# A minibinder for a putative cyanobacterial acetyltransferase

A tryptophan stands out from a strand of the target, a putative acetyltransferase from Cyanophyceae, offering its broad aromatic ring to a partner. The 64-residue minibinder in this study lays a helix against that ring, pairs a strand with the target's sheet and rests a second helix nearby. All structures and binding effects described here are computed, not measured.

Target sequence: MTKPQWATLSTEFIAQARQHLHYQAFVAEVAGTIVGSAGGQRFDGLYPWIFSYSDRQYGYIWGIYVEPDYRHRGIATRLTQLTVEHLRGIGCTRVVLNAAPKARPLYQRLGFIDSNLMQLDLNETKLP

Starting binder: GEVFFRRAPPALAERIGEFFIVLDPLRRRRRRRRRDDDDDDDEDDRLYDRVERELRRVFRRARR

Here is the predicted structure of the unmutated complex.
Amino acid sequence: MTKPQWATLSTEFIAQARQHLHYQAFVAEVAGTIVGSAGGQRFDGLYPWIFSYSDRQYGYIWGIYVEPDYRHRGIATRLTQLTVEHLRGIGCTRVVLNAAPKARPLYQRLGFIDSNLMQLDLNETKLP
Amino acid sequence: GEVFFRRAPPALAERIGEFFIVLDPLRRRRRRRRRDDDDDDDEDDRLYDRVERELRRVFRRARR
């Protein structure tokens, strides 16, 4: 099977995350079949490492996905918890993620809160 | 059935990560306001669907 271009571009990114940022994934199985997954890694994006305070070691949770027929059974919650514990174990003190709108209540119940980060899309917006 | 959770072996973890790095930005884009004459939104939706289908195939094959 020919590897799509998007897969080729992402392979290099994830290889770097595995080598340098402790990327790890977890899966949920039912009857030998994977029905969900989540992954996470260190996130070095906002501050130079040497200027970060000890309480600002960020992790990022990539894609939490659960097959539609297996949703609403606590699987996403458990996958998130496992990923958070991995990130805690490698020294992260904060975890961030990009929540799908329907998933926000799940993360809020786990203790995630909105951050102060704001976005402006420069291709869509003209300043007054 | 009973649900089991485990750490993905390295090769599976890498395959999963390749899909999610593409899917995560597309999920963000799907929450944004669409421009009516912007064909990029339709292309992103088609890409999201293709990538999601491939992830499901990885799930099914990795059950071995």

Each candidate is made from the incumbent, the best design so far, and compared with it.

## A8V and R63L

The binder's A8 lies just beyond its strand, touching target A25 and sharing a backbone hydrogen bond with it. Binder R63, in the tail, touches target T33. It seems from the prediction that the A8V/R63L variant binds far less strongly than the incumbent. No reliable bound structure emerges. A branched valine may disturb the backbone pairing, but either mutation could be responsible.

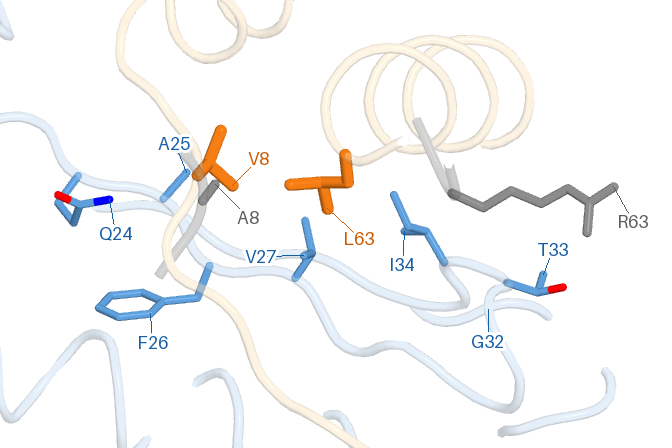
A8V and R63L near target A25 and T33, with old side chains in gray, new ones in orange and target residues in blue. Here and below, any dashes link polar atoms that lie close in one sampled model; the description keeps to bonds found in a majority of the models.

## L12G and R61I

Binder L12, in the first helix, grazes target V27 and I34, while binder R61, in the second, grazes target M1. In the L12G/R61I variant, the predicted hold on the target is far weaker. The model cannot place the binder with confidence. Such light contacts hardly explain this, though glycine may loosen the helix.

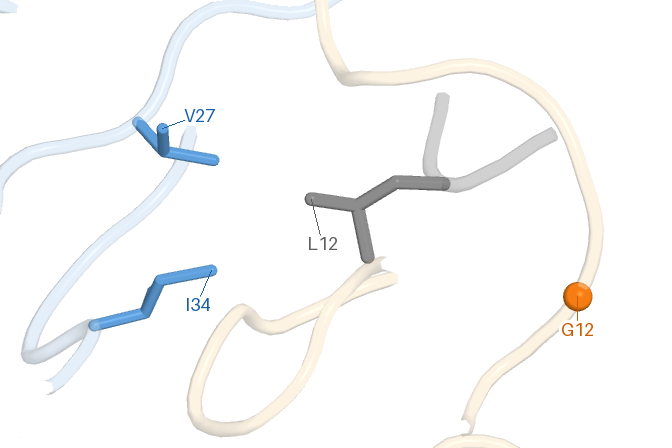
L12G beside target V27 and I34.

## I16L

Binder I16, in the first helix, rests against target S37. The I16L variant is predicted to bind more strongly, and it becomes the incumbent. Leucine keeps that contact. Elsewhere, binder F20 reaches target G39, binder R28 meets target N98 and binder E52 hydrogen-bonds to target Y65, while binder I21 leaves target S10. Moving the side chain's branch point may let the helix settle differently.

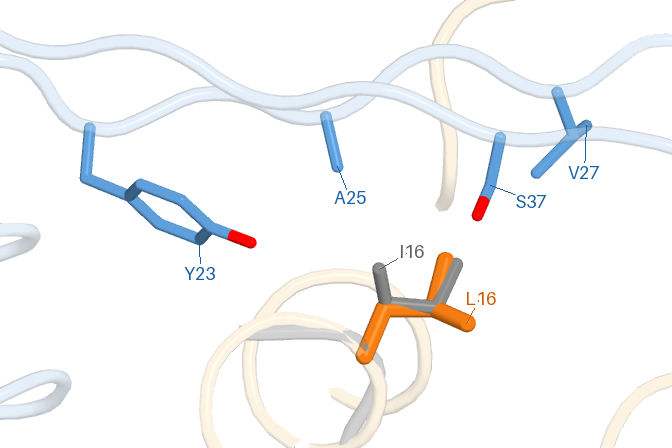
I16L among target Y23, A25, V27 and S37.

## A62L

Binder A62, at the end of the second helix, only brushes target I34. For the A62L variant, we'd expect far weaker binding than the incumbent's. Leucine makes no more of I34 than alanine does, and the hydrogen bond from binder E52 to target Y65 disappears. The extra bulk may shift the helix, but the contacts do not account for so large a loss.

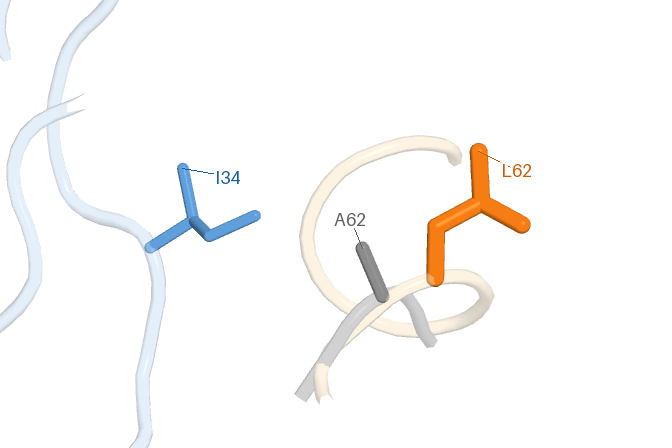
A62L next to target I34.

## A8V and E18D

Binder A8 pairs with target A25. Binder E18, in the first helix, forms a salt bridge with target K3, touches target S10 and hydrogen-bonds to target T11. The A8V/E18D variant appears, in the model, to bind far less strongly, and no dependable complex results. Suspicion falls on A8V, shared with the first candidate, although the shorter aspartate might also fall short of its partners.

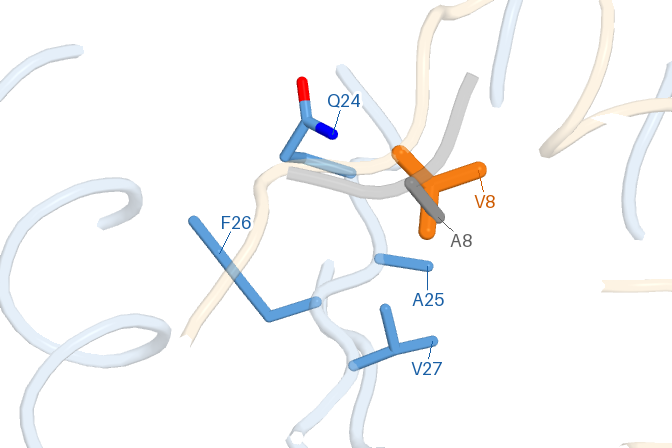
A8V beside target Q24, A25, F26 and V27.

## F5P and E18R

From the binder's strand, F5 fills a largely hydrophobic patch formed by target A28, I75, R78, L79 and L82. Binder E18 engages target K3, S10 and T11. With F5P and E18R, the computed hold is weaker. Of those target residues, proline keeps only R78 and L82, and arginine only S10. Proline is small and suits a strand poorly, but the charge reversal could contribute too.

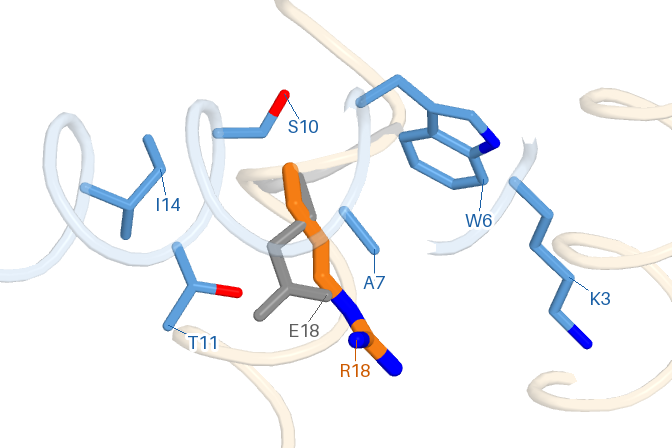
E18R near target K3, S10 and T11.

## A13L and F20N

In the binder's first helix, the backbone of A13 hydrogen-bonds to target Y23, and F20 lies across target S37, A38, G39, W62 and G63. Binding of the A13L/F20N variant is assessed computationally as far weaker, and its placement is uncertain. Target glycines leave a flat floor that suits an aromatic ring, so a small polar asparagine is a plausible cause, though A13L cannot be excluded.

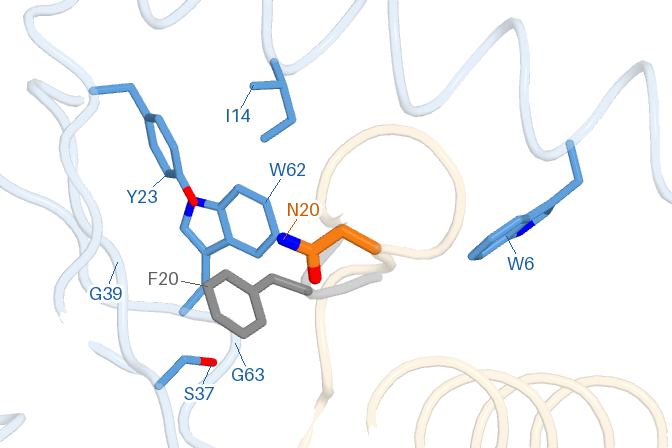
F20N among target S37, G39, W62 and G63.

## F4I and A13Q

Binder F4 shares a backbone hydrogen bond with target E29, and binder A13 bonds through its backbone to target Y23. For the F4I/A13Q variant, we'd expect binding on par with the incumbent's, and neither mutation is kept. Both bonds survive, probably because neither needs a particular side chain. Glutamine adds hydrogen bonds to target R18 and Q24, while binder F20 trades target S37 and A38 for Y65. The room for glutamine suggests that size alone at position 13 does not explain the previous candidate.

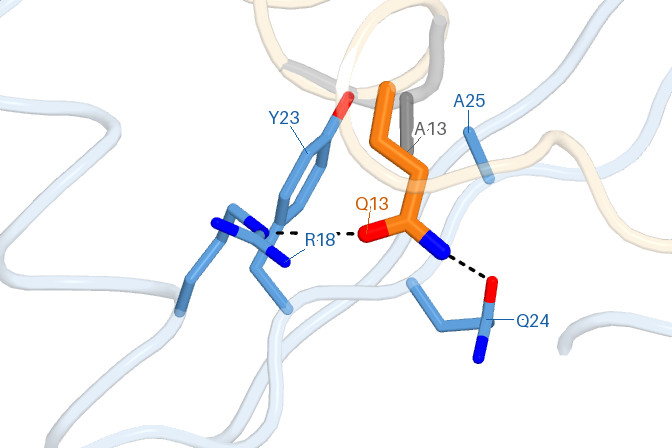
A13Q beside target R18, Y23 and Q24.

## R7N

Binder R7, on the strand, lies against target Q24 and F26. The R7N variant seems to bind less strongly than the incumbent, according to the prediction. Asparagine touches the same two residues, although binder R28 loses target N98. Arginine's long chain and flat, charged tip may cover the aromatic F26 better.

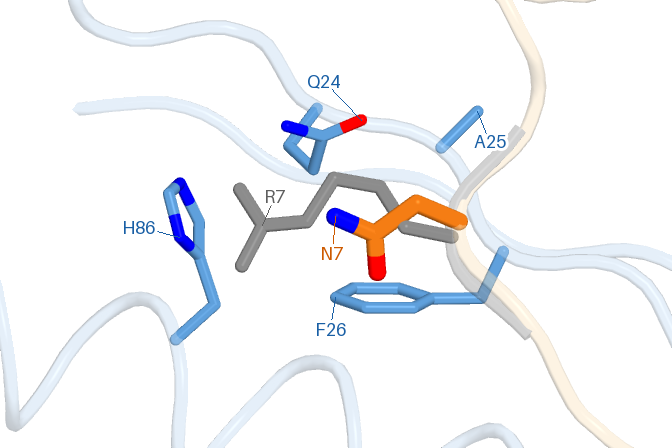
R7N against target Q24 and F26.

## L16I and P25Y

Binder L16 touches target S37, and binder P25, in the first helix, has no lasting target contact. In the L16I/P25Y variant, the predicted hold is stronger, and both mutations pass into the new incumbent. The restored isoleucine still meets S37, and tyrosine finds no consistent partner. Binder P10, E14 and F20 gain target R18, A15 and I64, respectively, while F20 leaves target G39 and binder E52 loses its hydrogen bond to target Y65.

Since isoleucine earlier fares less well than leucine, P25Y is the likely source of the gain. Proline lacks the amide hydrogen that a helix needs, so replacing it may steady this segment.

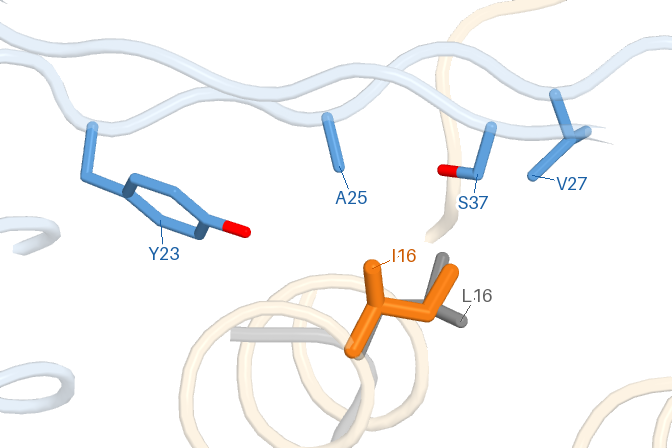
L16I among target Y23, A25, V27 and S37.

## D24A and L55I

Binder D24, in the first helix, touches target W62 and hydrogen-bonds to target Y60 and N98. Binder L55, in the second, leans on target Y65. The D24A/L55I variant is predicted to bind far more weakly. Neither new residue keeps a lasting contact, and binder R27 loses its hydrogen bond to the backbone of target W62. Losing a polar anchor and a hydrophobic contact together probably explains the result, in unknown shares.

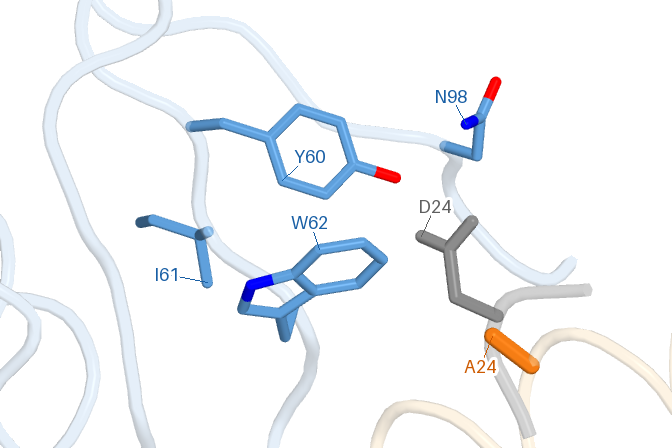
D24A near target Y60, W62 and N98.

## A13P and E14D

Binder A13 bonds to target Y23. Its neighbor E14 touches target I14 and A15 and forms a salt bridge with target R18. For the A13P/E14D variant, we'd expect far weaker binding, and the model settles on no trustworthy arrangement. Proline may distort the helix, and aspartate has less reach and less helical preference than glutamate. Either could matter.

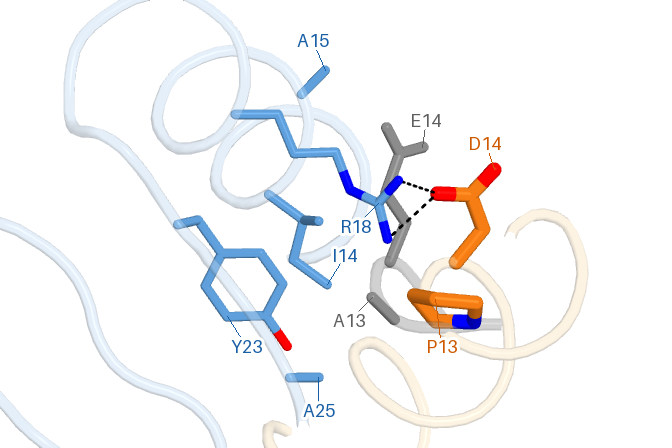
A13P and E14D near target I14, A15, R18 and Y23.

## E18R

Binder E18 makes its salt bridge with target K3 and touches target S10, T11 and I14. It seems that the E18R variant, as modelled, binds about as strongly as the incumbent, which stays. Arginine keeps S10 and a hydrogen bond to T11, and binder E54 takes over the bridge to target K3. This tolerance points to F5P as the liability in the earlier pair, although the incumbent has since changed.

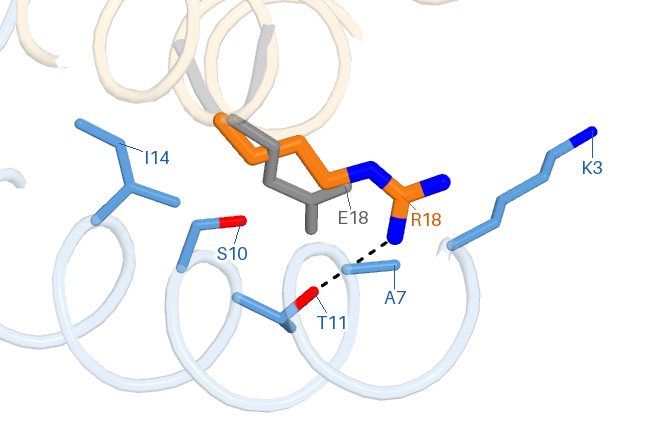
E18R near target K3, S10, T11 and I14.

## R50E

Binder R50, in the second helix, has no persistent target contact. In the R50E variant, the predicted hold is essentially unchanged, and the mutation is set aside. Glutamate also finds no partner. Target K3 loses both its salt bridge with binder E18 and an unfavorable closeness to binder R15, changes that may offset each other.

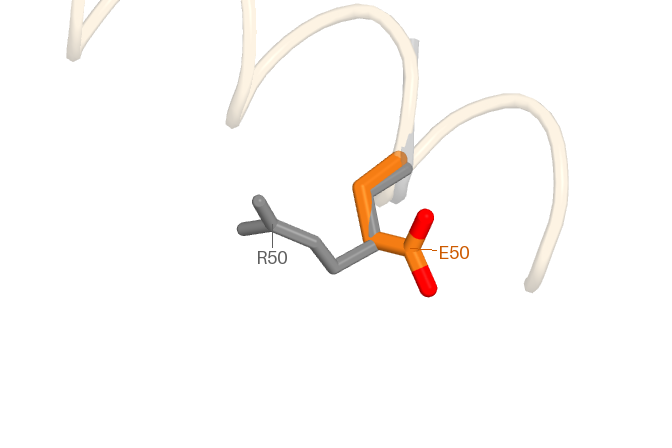
R50E, with no target residue close enough to be drawn.

## D36R

Binder D36 sits in the charged loop between the helices, without a regular target partner. Computed binding of the D36R variant is on par with that of the incumbent, which remains. Arginine makes no lasting contact either, so charge here probably matters little.

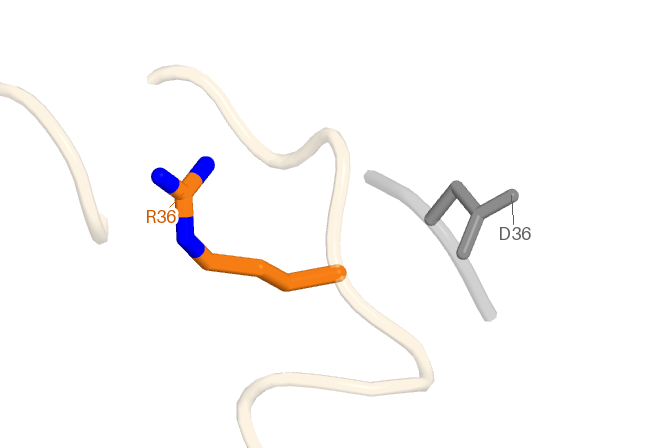
D36R, with no target residue near enough to appear.

## E2P and R31D

Binder E2, ahead of the strand, grazes target E29 and V30. Binder R31, in the charged loop, forms a salt bridge with target E124. For the E2P/R31D variant, we'd expect binding similar to the incumbent's, and it is not adopted. Proline grazes the same residues, aspartate loses the bridge, and binder D36 comes near the like-charged target E124. This peripheral bridge is probably worth little, as exposed ion pairs often are.

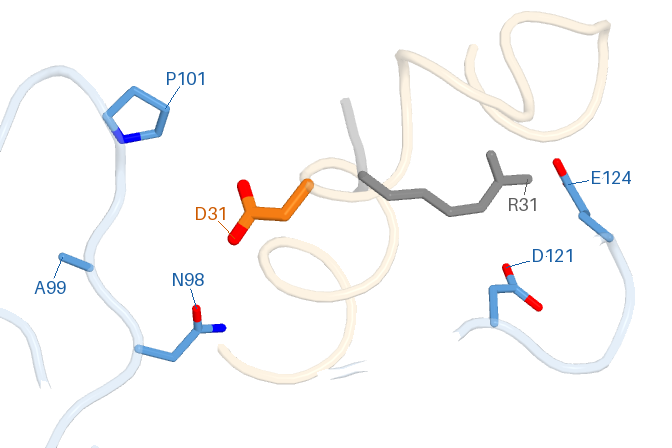
R31D near target N98, D121 and E124.

## P25Y and the final design

The best design is the L16I/P25Y candidate: GEVFFRRAPPALAERIGEFFIVLDYLRRRRRRRRRDDDDDDDEDDRLYDRVERELRRVFRRARR

Position 16 has returned to isoleucine, so P25Y is the only difference from the start. Predicted binding is nevertheless far stronger, and the interface is modelled with confidence. Because Y25 has no steady contact, the benefit is presumably indirect. Nearby, binder R27 now hydrogen-bonds to the backbone of target W62 and N98, and binder R28 to target Y60.

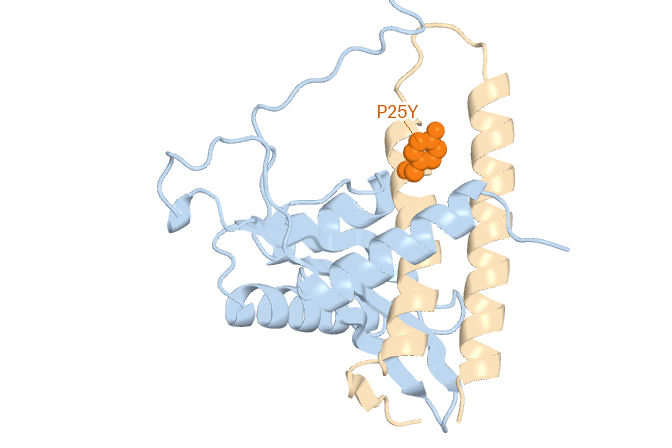
The final complex, with the target in pale blue, the binder in pale orange and the P25Y side chain as orange spheres.

The predictions favor a binder strand whose backbone pairs with target A25, V27 and E29. It carries a large hydrophobic residue at position 5 for target I75, L79 and L82, a long arginine at 7 over target F26, and a small alanine at 8.

In the first helix, they favor leucine or isoleucine at 16 against target S37, aromatic F20 and aliphatic I21 beside target W62, and acidic E14 and D24 facing target R18 and Y60, respectively. In the second, L55 and F59 cover target Y65, and alanine is preferred to leucine at 62. Support for positions 5, 8, 14, 20, 24 and 55 comes from paired mutations, and that for 21 and 59 from contacts alone.

Reversing the charge at binder position 18, 31, 36 or 50 makes little predicted difference. What the predictions suggest avoiding is shrinking the anchoring side chains, adding bulk at 8 or 62, and placing proline or glycine where it could unsettle the strand or the first helix.